A lysine on one of SecB's helices sets the tone of this site: in the starting complex the binder meets it with an aspartate, a serine and several greasy side chains. SecB is a bacterial protein-export chaperone, here from Alphaproteobacteria. Nearby, a glutamate of the target asks for the opposite charge, and greasy helical surface lies between the two. No design on this page has been made or tested in a laboratory; the structures and the binding effects are all computed.

Target, SecB: MAEQAQSTEQQPQHINIHAQYVKDLSFESPSAPDCFVQQLGQPDVQIGVNVTAQRVNETLFEVELKLMATAKAEEKTLFVAELAYGGLISATGVEEENLQALMMVEGPRMLFPFARAIMSDVTRDGGFLPLNLNPIDFVALYKNNLKASKPTDSTTVN

Starting design, a 63-residue minibinder: SYEVARALQRLSELIDELNASGTDYAGWIEALSLLERLYQGPSEELVERAAALVERVRRRRAQ

Predicted structure:
């Protein structure tokens, strides 16, 4: 029945966010005021994303979602915005061996809407159009990072 | 080895399939964890666990 797919009958996993917090937020507008006086073309915005998950104690992980945005137009940097957004997260009903993957994927997915809103607000307050971050595929991000961080010991694979 | 490469490919394909459908969160988390362990240190046990997981998840999806 399609209703169960919408409600998602996942195994008894319970993920709780115990706290959310900004660890670091910076915004720089190095071309101000000139960037507001001159008629510049459409800015090119580059987005960086980084996720970490660190065990804090027997039940808690800190998941950190770092977002970085750099906007440029006509060789000028309009702004640089960086956010490190943290959450204290626990999970039950998950085998110990699976917790890292869970925290690296579900953690940032749960934190992203809040982090996205903060990035939008800070760019608007900086005098620019609010930054609208597209959804991020955290499954793909983690999978690609695993591949990139593969040990260089060639005797273990191939 | 071919066995390890096949296991990695099957897990990666399963992860992509589950991610696209937005279903079976437990299944793709297990698949990601096995993928990580196979990259870190392949073994016959991990290859067998990967095959079993793929079959188990596909059986669930067929219902």
């Amino acid at each position: 029945m399609a209703e169960q797919a919408q409600s998602t009958e996942q195994q008894p996993q319970h993920i709780n966010i115990h706290a959310q917090y900004v660890k670091d937020l910076s915004f720089e507008s190095p071309s101000a005021p000139d960037c507001f006086v001159q008629q510049l073309g459409q800015p090119d915005v580059q987005i960086g994303v980084n996720v970490t998950a660190q065990r804090v104690n027997e039940t808690l992980f800190e998941v950190e979602l770092k977002l970085m945005a750099t906007a440029k137009a006509e060789e000028k940097t309009l702004f640089v915005a960086e956010l490190a957004y943290g959450g204290l997260i626990s999970a039950t009903g998950v085998e110990e061996e699976n917790l890292q993957a869970l925290m690296m994927v579900e953690g940032p997915r749960m934190l992203f809407p809040f982090a996205r809103a903060i990035m939008s607000d800070v760019t608007r307050d900086g005098g620019f159009l609010p930054l609208n971050l597209n959804p991020i595929d955290f499954v793909a991000l983690y999978k690609n990072n695993l591949k990139a961080s593969k040990p260089t010991d060639s005797t273990t694979v191939n | 080895s071919y066995e390890v490469a096949r296991a990695l490919q099957r897990l990666s394909e399963l992860i992509d399939e589950l991610n696209a459908s937005g279903t079976d969160y437990a299944g793709w988390i297990e698949a990601l964890s096995l993928l990580e362990r196979l990259y870190q240190g392949p073994s016959e046990e991990l290859v067998e666990r990967a095959a079993a997981l793929v079959e188990r998840v596909r059986r669930r999806r067929a219902q």

The lysine is Lys143 and the glutamate is Glu97. The binder is a three-helix bundle, and its first two helices make most of the contacts. Each design below alters the working design, which is replaced only when a substitution is predicted to improve it.

## Asp16 and Gly22

For binding to the target, glycine in place of Asp16 together with serine in place of Gly22 is predicted to be strongly detrimental. Asp16, on the binder's first helix, forms a salt bridge with the target's Lys143. Gly16 has no side chain to offer and only grazes that lysine. Residue 22 lies in the loop after the helix and has no steady contact with the target in either version. The lost charge pair is a plausible cause, though the two substitutions are not separated. The starting design remains the working design.

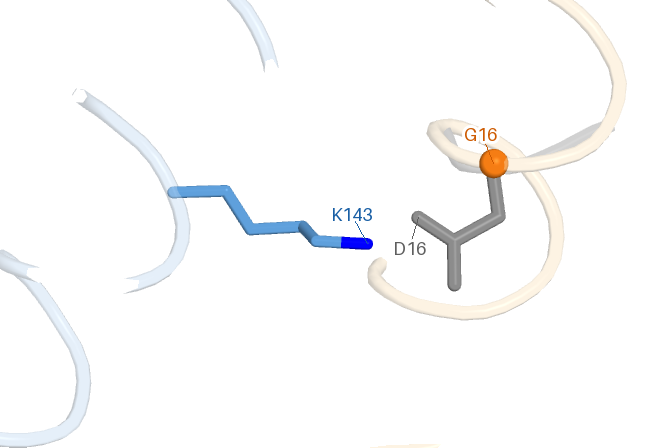
Glycine in place of Asp16 (old side chain gray, new one orange), with the target's Lys143 in blue. These views use one predicted model apiece and draw its polar contacts as dashes; the text goes by what most predictions agree on, which may be fewer bonds.

## Arg37

Tried aspartate in place of Arg37; binding to the target drops, per model. Arg37, on the binder's second helix, lies against the target's Glu97 and forms a salt bridge with it. Asp37 makes no steady contact with the target. Two negative charges would repel each other here, which probably explains the loss. Arg37 stays.

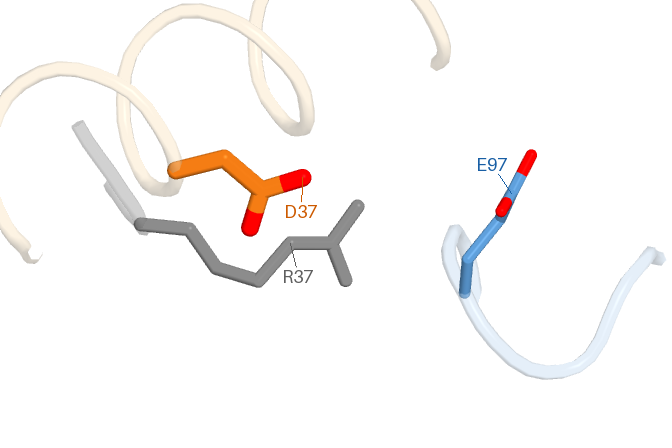
Aspartate in place of Arg37, beside the target's Glu97.

## Leu35, Glu36 and Tyr39

With methionine in place of Leu35, glutamine in place of Glu36 and phenylalanine in place of Tyr39, the target is engaged better than by the starting design, according to the model. Met35 still packs against the target's Lys143 and now reaches Leu146 too. Gln36 keeps the hydrogen bond to Tyr142 and the packing on Leu146. Phe39 holds on to Leu146 and Lys147 but gives up Lys150. Elsewhere, the binder's Ser12 gains a hydrogen bond to Lys147, and Ile29 touches Ala101. Extra greasy contact at Leu146 may help, but the three substitutions arrive together. All three are carried forward.

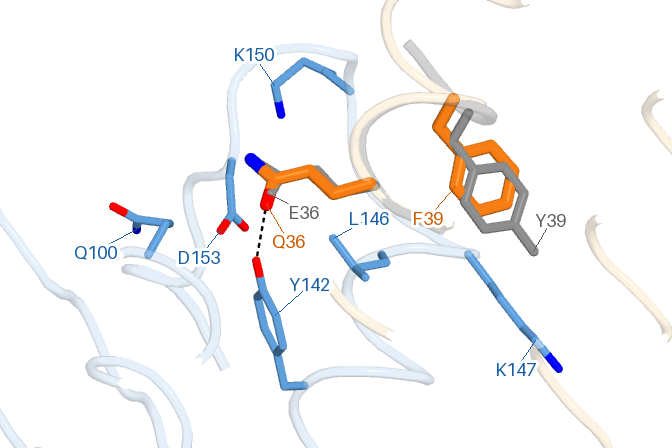
Phenylalanine in place of Tyr39 and glutamine in place of Glu36, near the target's Tyr142, Leu146, Lys147 and Lys150.

## Asn19, Leu32 and Gln36

For binding to the target, leucine in place of Asn19, methionine in place of Leu32 and asparagine in place of Gln36 are, as a set, predicted to be strongly detrimental. In the working design, Asn19 hydrogen-bonds to the target's Asp137 and packs on Val139, Leu32 packs on Tyr142 and Lys143, and Gln36 hydrogen-bonds to Tyr142 while resting on Leu146. The model finds no reliable pose for the new design, so its contacts cannot be read. Leucine's inability to hydrogen-bond through its side chain may contribute at position 19. The working design is unchanged.

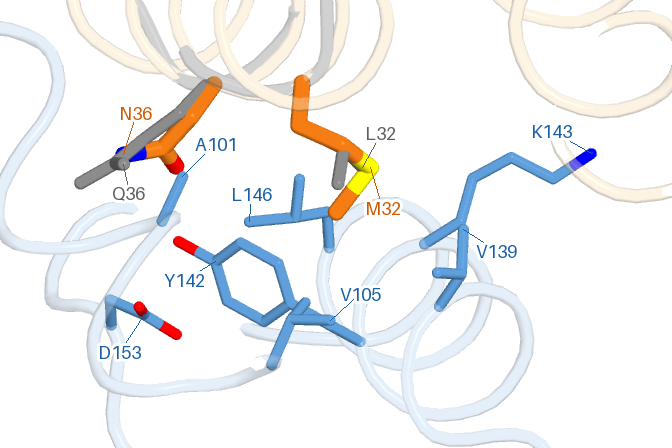
Methionine in place of Leu32 and asparagine in place of Gln36, laid onto the working design's pose, near the target's Val105, Tyr142, Lys143 and Leu146.

## Asn19 and Ile29

Tried leucine in place of Asn19 and histidine in place of Ile29; binding to the target drops sharply, per model. Ile29, on the binder's second helix, packs against the target's Asn98, Ala101 and Leu102, while Asn19 holds Asp137 and Val139. Again the predicted complex is too uncertain to show what replaces these contacts. Histidine is more polar than isoleucine and probably suits Ala101 and Leu102 less well, but the leucine may be equally to blame. Neither substitution is kept.

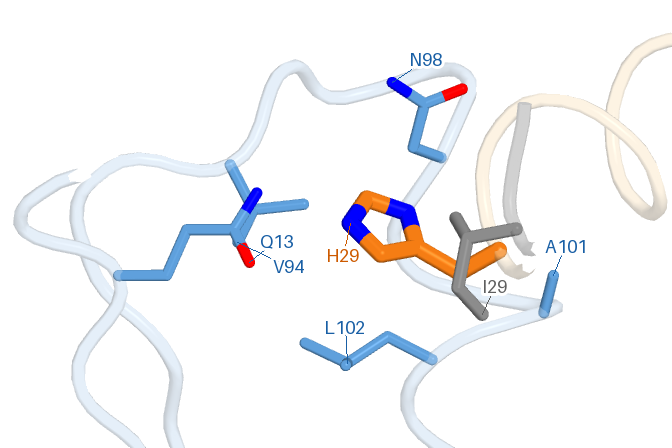
Histidine in place of Ile29, near the target's Val94, Asn98, Ala101 and Leu102.

## Glu30 and Arg49

With serine in place of Glu30 and leucine in place of Arg49, the target is engaged worse than by the working design, in the model's estimate. Glu30 merely skirts the target's Asn98, whereas Ser30 hydrogen-bonds to it. Arg49, the third helix's link to the target, forms a salt bridge with Glu97; Leu49 has no steady contact. Ile29 also loses Ala101. Leucine carries no charge to pair with Glu97, which may outweigh the new hydrogen bond. Both original residues stay.

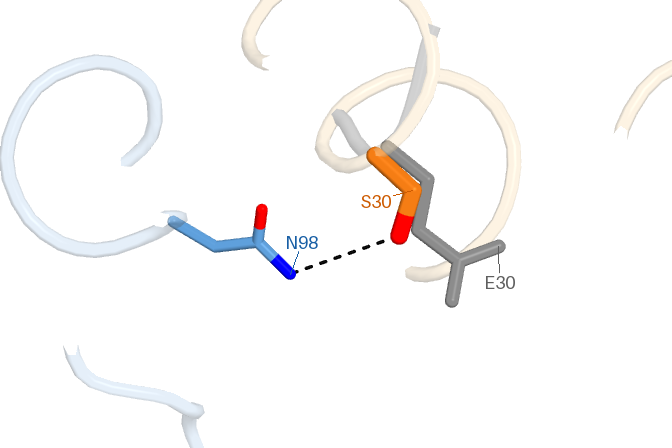
Serine in place of Glu30, beside the target's Asn98.

## Ser12, Asn19 and Gln36

For binding to the target, threonine in place of Ser12, aspartate in place of Asn19 and asparagine in place of Gln36 are together predicted to be detrimental. Ser12 hydrogen-bonds to the target's Lys143 and Lys147; Thr12 only packs on Lys143. Asp19 gains a salt bridge with Arg109 but sits close to the like-charged Asp137. Asn36 keeps Leu146 and loses the hydrogen bond to Tyr142. Among the neighbors, Trp28 gains Glu106 and Ile29 trades Ala101 for Val94, while Ile15 and Leu32 both lose Lys143. The lost hydrogen bonds are a likely part of the cost. Nothing is carried forward.

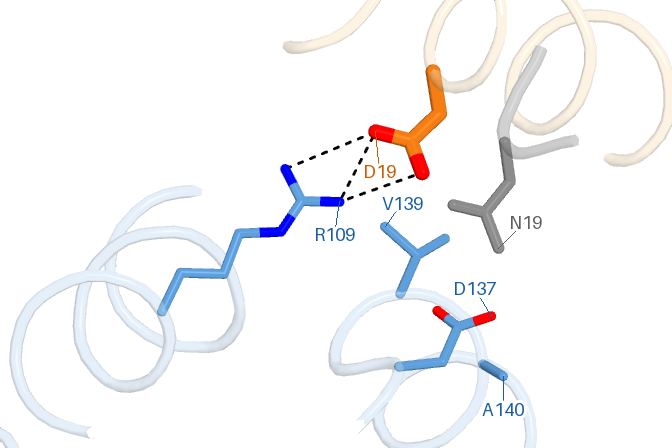
Aspartate in place of Asn19, near the target's Arg109, Asp137 and Val139.

## Ser12 and Arg49

Tried glutamate in place of both Ser12 and Arg49; binding to the target holds steady, per model. Glu12 replaces serine's hydrogen bonds with salt bridges to the target's Lys143 and Lys147. Glu49 gives up the salt bridge with Glu97 and makes no steady contact. Trp28 gains Glu106, and Ile29 loses Ala101. The new charge pairs at one end may offset the pair lost at the other. With no predicted gain, the working design keeps Ser12 and Arg49.

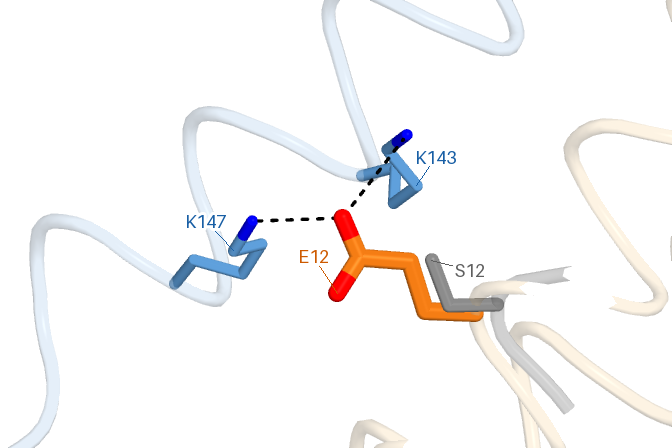
Glutamate in place of Ser12, facing the target's Lys143 and Lys147.

## Asn19, Ser33 and Arg49

With threonine in place of Asn19, glutamate in place of Ser33 and methionine in place of Arg49, the target is engaged far worse than by the working design, by prediction. Ser33, on the second helix, hydrogen-bonds to the backbone of the target's Glu97 and to Asn98, and packs on Asn98. Asn19 and Arg49 contribute their contacts with Asp137, Val139 and Glu97. No trustworthy pose emerges for the new design. Glu33 would bring a negative charge close to Glu97, a probable source of trouble, though not one isolated here. The working design stands.

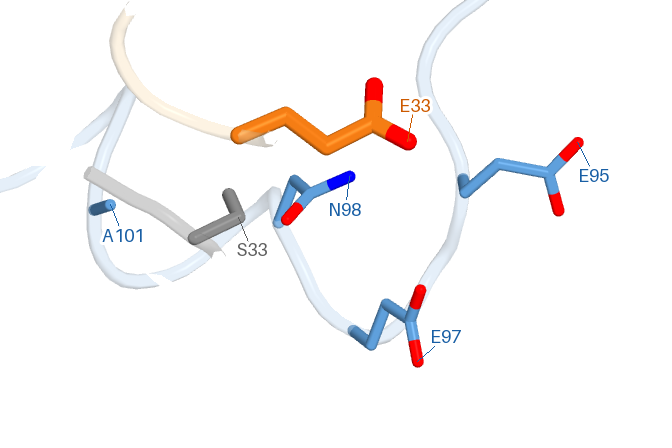
Glutamate in place of Ser33, near the target's Glu95, Glu97, Asn98 and Ala101.

## Ser12, Ser33 and Met35

For binding to the target, aspartate in place of Ser12, glutamate in place of Ser33 and histidine in place of Met35 are collectively predicted to be strongly detrimental. The residues replaced are Ser12 with its hydrogen bonds to the target's Lys143 and Lys147, Ser33 with its hold on Glu97 and Asn98, and Met35 with its packing on Lys143 and Leu146. The new complex is not predicted with any confidence. Glu33 raises the same concern about like charges near Glu97, but the three effects cannot be told apart. All three residues revert.

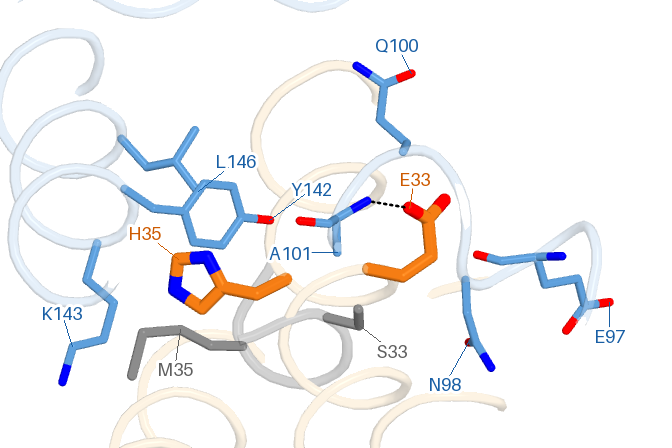
Glutamate in place of Ser33 and histidine in place of Met35, near the target's Glu97, Asn98, Lys143 and Leu146.

## Tyr25

Tried aspartate in place of Tyr25; binding to the target rises, per model. Tyr25, at the start of the second helix, packs on the target's Leu102 and Glu106 and hydrogen-bonds to Glu106. Asp25 makes no steady contact at all. Trp28 moves onto Glu106, while Ile29 loses Ala101. On balance contacts are lost, so they do not explain the predicted gain. Asp25 nevertheless enters the working design, beside Met35, Gln36 and Phe39.

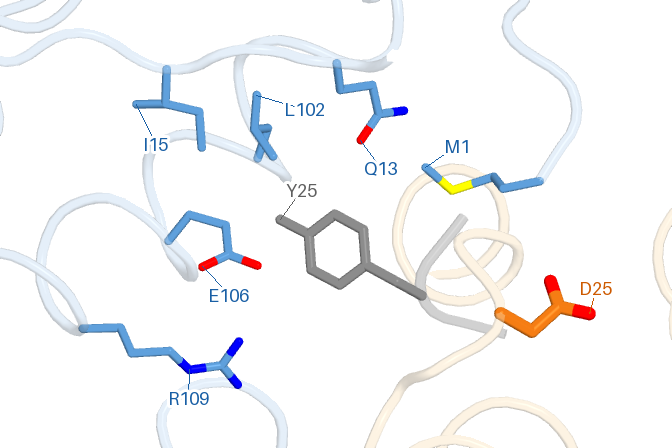
Aspartate in place of Tyr25, near the target's Gln13, Leu102, Glu106 and Arg109.

## Thr23 and Leu32

With glutamine in place of Thr23 and tryptophan in place of Leu32, the target is engaged far worse than by the working design, the model suggests. Thr23, in the loop between the first two helices, has only fleeting contact with the target's Arg109 and Val139. Leu32 packs firmly on Tyr142 and Lys143. The new pose is too uncertain to interpret. Tryptophan is much larger than leucine and may not fit against this surface. Both substitutions are dropped.

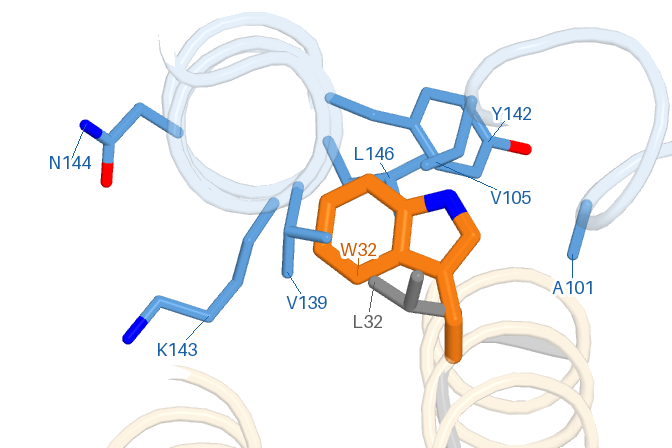
Tryptophan in place of Leu32, laid onto the working design's pose, near the target's Val105, Tyr142, Lys143 and Leu146.

## Asp16, Arg37 and Phe39

For binding to the target, valine in place of Asp16, lysine in place of Arg37 and tyrosine in place of Phe39 are jointly predicted to be strongly detrimental. Val16 loses the salt bridge with the target's Lys143 and makes no steady contact. Lys37 preserves the salt bridge with Glu97. Tyr39 keeps Leu146 and Lys147 but loses Lys150 and Pro151. Ser12 also loses its hydrogen bond to Lys147, and Met35 its packing on Leu146. Valine cannot pair with a lysine's charge, so position 16 is a likely contributor. The working design is retained.

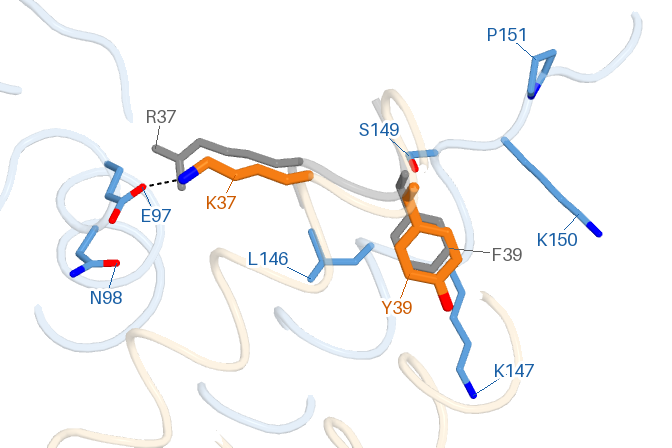
Tyrosine in place of Phe39 and lysine in place of Arg37, near the target's Glu97, Leu146, Lys147, Lys150 and Pro151.

## Ala26, Glu30 and Phe39

Tried isoleucine in place of Ala26, valine in place of Glu30 and histidine in place of Phe39; binding to the target holds steady, per model. Ile26 packs on the target's Glu9 and Gln13 and shares a backbone-to-backbone hydrogen bond with Glu9, which Val30 also touches. His39 keeps only Leu146 of phenylalanine's contacts. Elsewhere, Arg56 forms a salt bridge with Glu9, Arg60 packs on it, and Ile29 regains Ala101, but Ser12 loses Lys147 and Met35 loses Leu146. Gains around Glu9 may balance the losses around Lys147. The working design does not change.

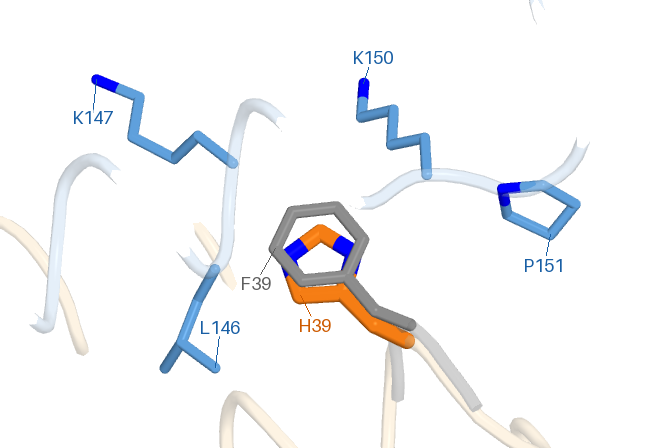
Histidine in place of Phe39, near the target's Leu146, Lys147, Lys150 and Pro151.

## Arg37 and Phe39

With methionine in place of Arg37 and leucine in place of Phe39, the target is engaged better than by the working design, per the prediction. Arg37's salt bridge with the target's Glu97 disappears, and Met37 just brushes that residue. Leu39 keeps Leu146 but loses Lys147, Lys150 and Pro151. Methionine, unlike aspartate, brings no negative charge toward Glu97, which may be why arginine can be spared. The contacts do not account for the gain itself. Met37 and Leu39 join the working design.

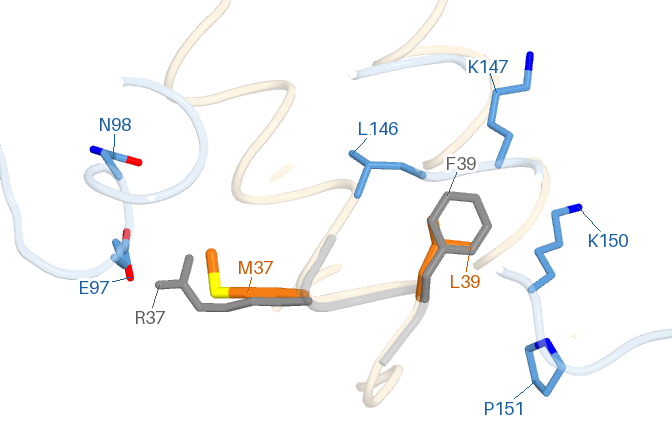
Leucine in place of Phe39 and methionine in place of Arg37, near the target's Glu97, Leu146, Lys147 and Lys150.

## Leu32, Gln36 and Arg49

For binding to the target, glutamate in place of Leu32, histidine in place of Gln36 and leucine in place of Arg49 are, in combination, predicted to be strongly detrimental. They replace Leu32's packing on the target's Tyr142 and Lys143, Gln36's hydrogen bond to Tyr142 and packing on Leu146, and Arg49's salt bridge with Glu97. No dependable pose is available for comparison. A charged side chain is probably a poor substitute for leucine's greasy packing on Tyr142. None of the three is adopted.

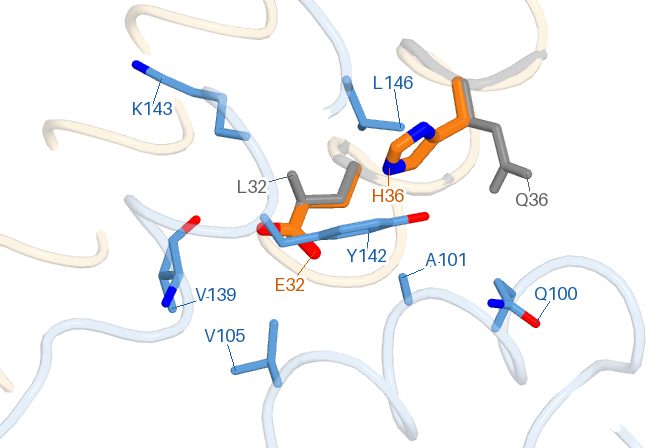
Glutamate in place of Leu32 and histidine in place of Gln36, laid onto the working design's pose, near the target's Val105, Tyr142, Lys143 and Leu146.

## Asn19, Asp25 and Leu39

Tried glutamate in place of Asn19, tyrosine in place of Asp25 and phenylalanine in place of Leu39; binding to the target rises, per model. Glu19 gives up Asn19's contacts with the target's Asp137 and Val139 for a salt bridge with Arg109. Tyr25 packs on Gln13 and Glu106 and hydrogen-bonds to Glu106. Phe39 adds Lys147 to Leu146. The pose shifts: Ser12 gains a hydrogen bond from its backbone to Lys143, Ile29 reaches Val94, Leu32 trades Lys143 for Val105, and Met35 loses Lys143. The new charge pair at Arg109 may help, but the credit is shared. All three substitutions are carried forward, two of them restoring earlier residues.

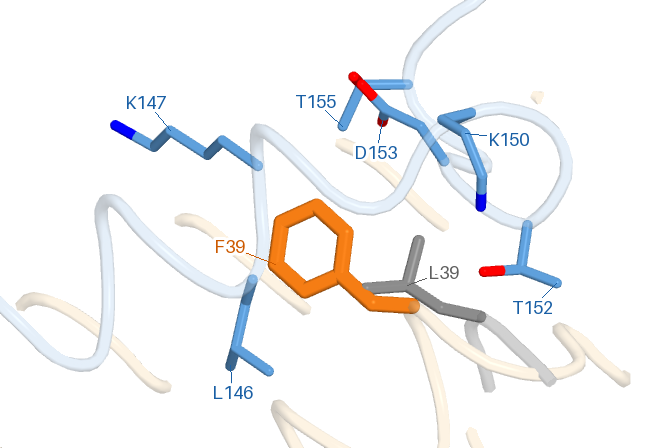
Phenylalanine in place of Leu39, near the target's Leu146, Lys147, Lys150 and Thr155.

## Leu38 and Phe39

With methionine in place of Leu38 and leucine in place of Phe39, the target is engaged far worse than by the working design, as modelled. Residue 38 has no steady contact with the target before or after. Leu39 keeps Leu146 and loses Lys147. The pose shifts again: Glu19 leaves Arg109, packs on Val139 and sits near the like-charged Asp137. Trp28 touches Val139, Ser12 loses its backbone hydrogen bond to Lys143, and Tyr25 loses Gln13. Glu19's exchange of an attractive partner for a repulsive one could account for part of the drop. Leu38 and Phe39 stay.

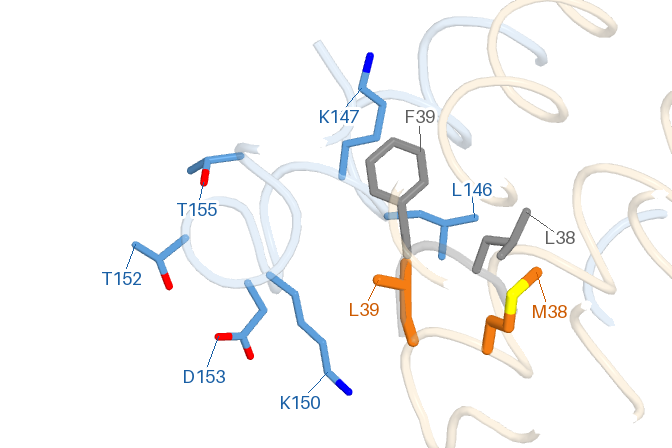
Leucine in place of Phe39 and methionine in place of Leu38, near the target's Leu146, Lys147, Lys150 and Thr155.

## Leu32

For binding to the target, valine in place of Leu32 is predicted to be strongly detrimental. Leu32 packs on the target's Val105 and Tyr142, and its backbone hydrogen-bonds to Tyr142. The model offers no reliable pose with valine. Because this substitution stands alone, the predicted loss belongs to position 32. Valine's shorter side chain probably fills the space less well. Leu32 remains.

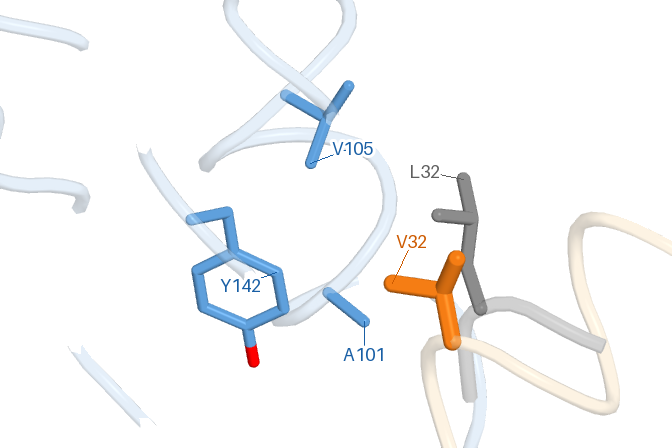
Valine in place of Leu32, near the target's Ala101, Val105 and Tyr142.

## The best design and what this target wants

The best design is the one that brought in Glu19, Tyr25 and Phe39. It differs from the start by Glu19, Met35, Gln36, Met37 and Phe39, and is predicted to bind far better, through a confidently modelled interface.

Best design: SYEVARALQRLSELIDELEASGTDYAGWIEALSLMQMLFQGPSEELVERAAALVERVRRRRAQ

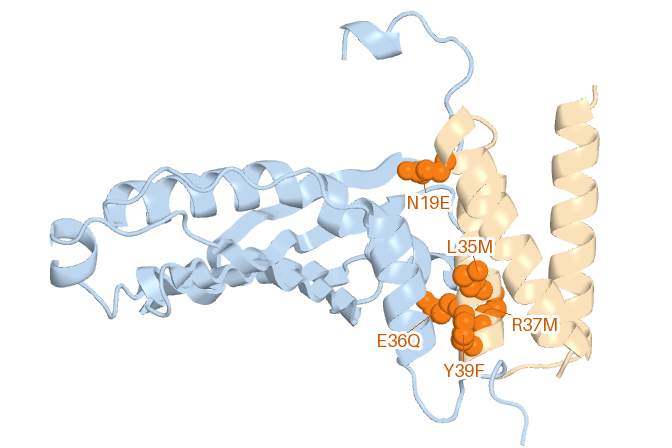
The whole complex, with SecB in pale blue, the binder in pale orange, and the side chains that differ from the start as orange spheres.

The predictions favor a greasy second helix with charges placed around it. Leucine at position 32 is the clearest requirement: valine alone is costly, and every design with methionine, tryptophan or glutamate there also fares badly. Around it, Ile29 and Met35 supply greasy contact, while Gln36 adds a hydrogen bond to Tyr142. Phenylalanine at 39 serves the best design, though leucine there has mixed results and is never tested alone.

Charge should complement the target. An acid at position 16 suits Lys143; both designs that remove it fare much worse, always with other changes present. Glutamate at 19 can pair with Arg109, provided the pose keeps it away from Asp137. Near Glu97, a negative charge is best avoided: aspartate at 37 is harmful by itself, and both designs with glutamate at 33 do badly. A small serine at 33 fits the favored pose. Arginine at 37 is not essential, since methionine appears in the best design, and the value of Arg49's salt bridge remains unsettled.

Position 25 is a caution against counting contacts: aspartate is predicted to improve on tyrosine in one setting, yet tyrosine returns in the best design as part of a group.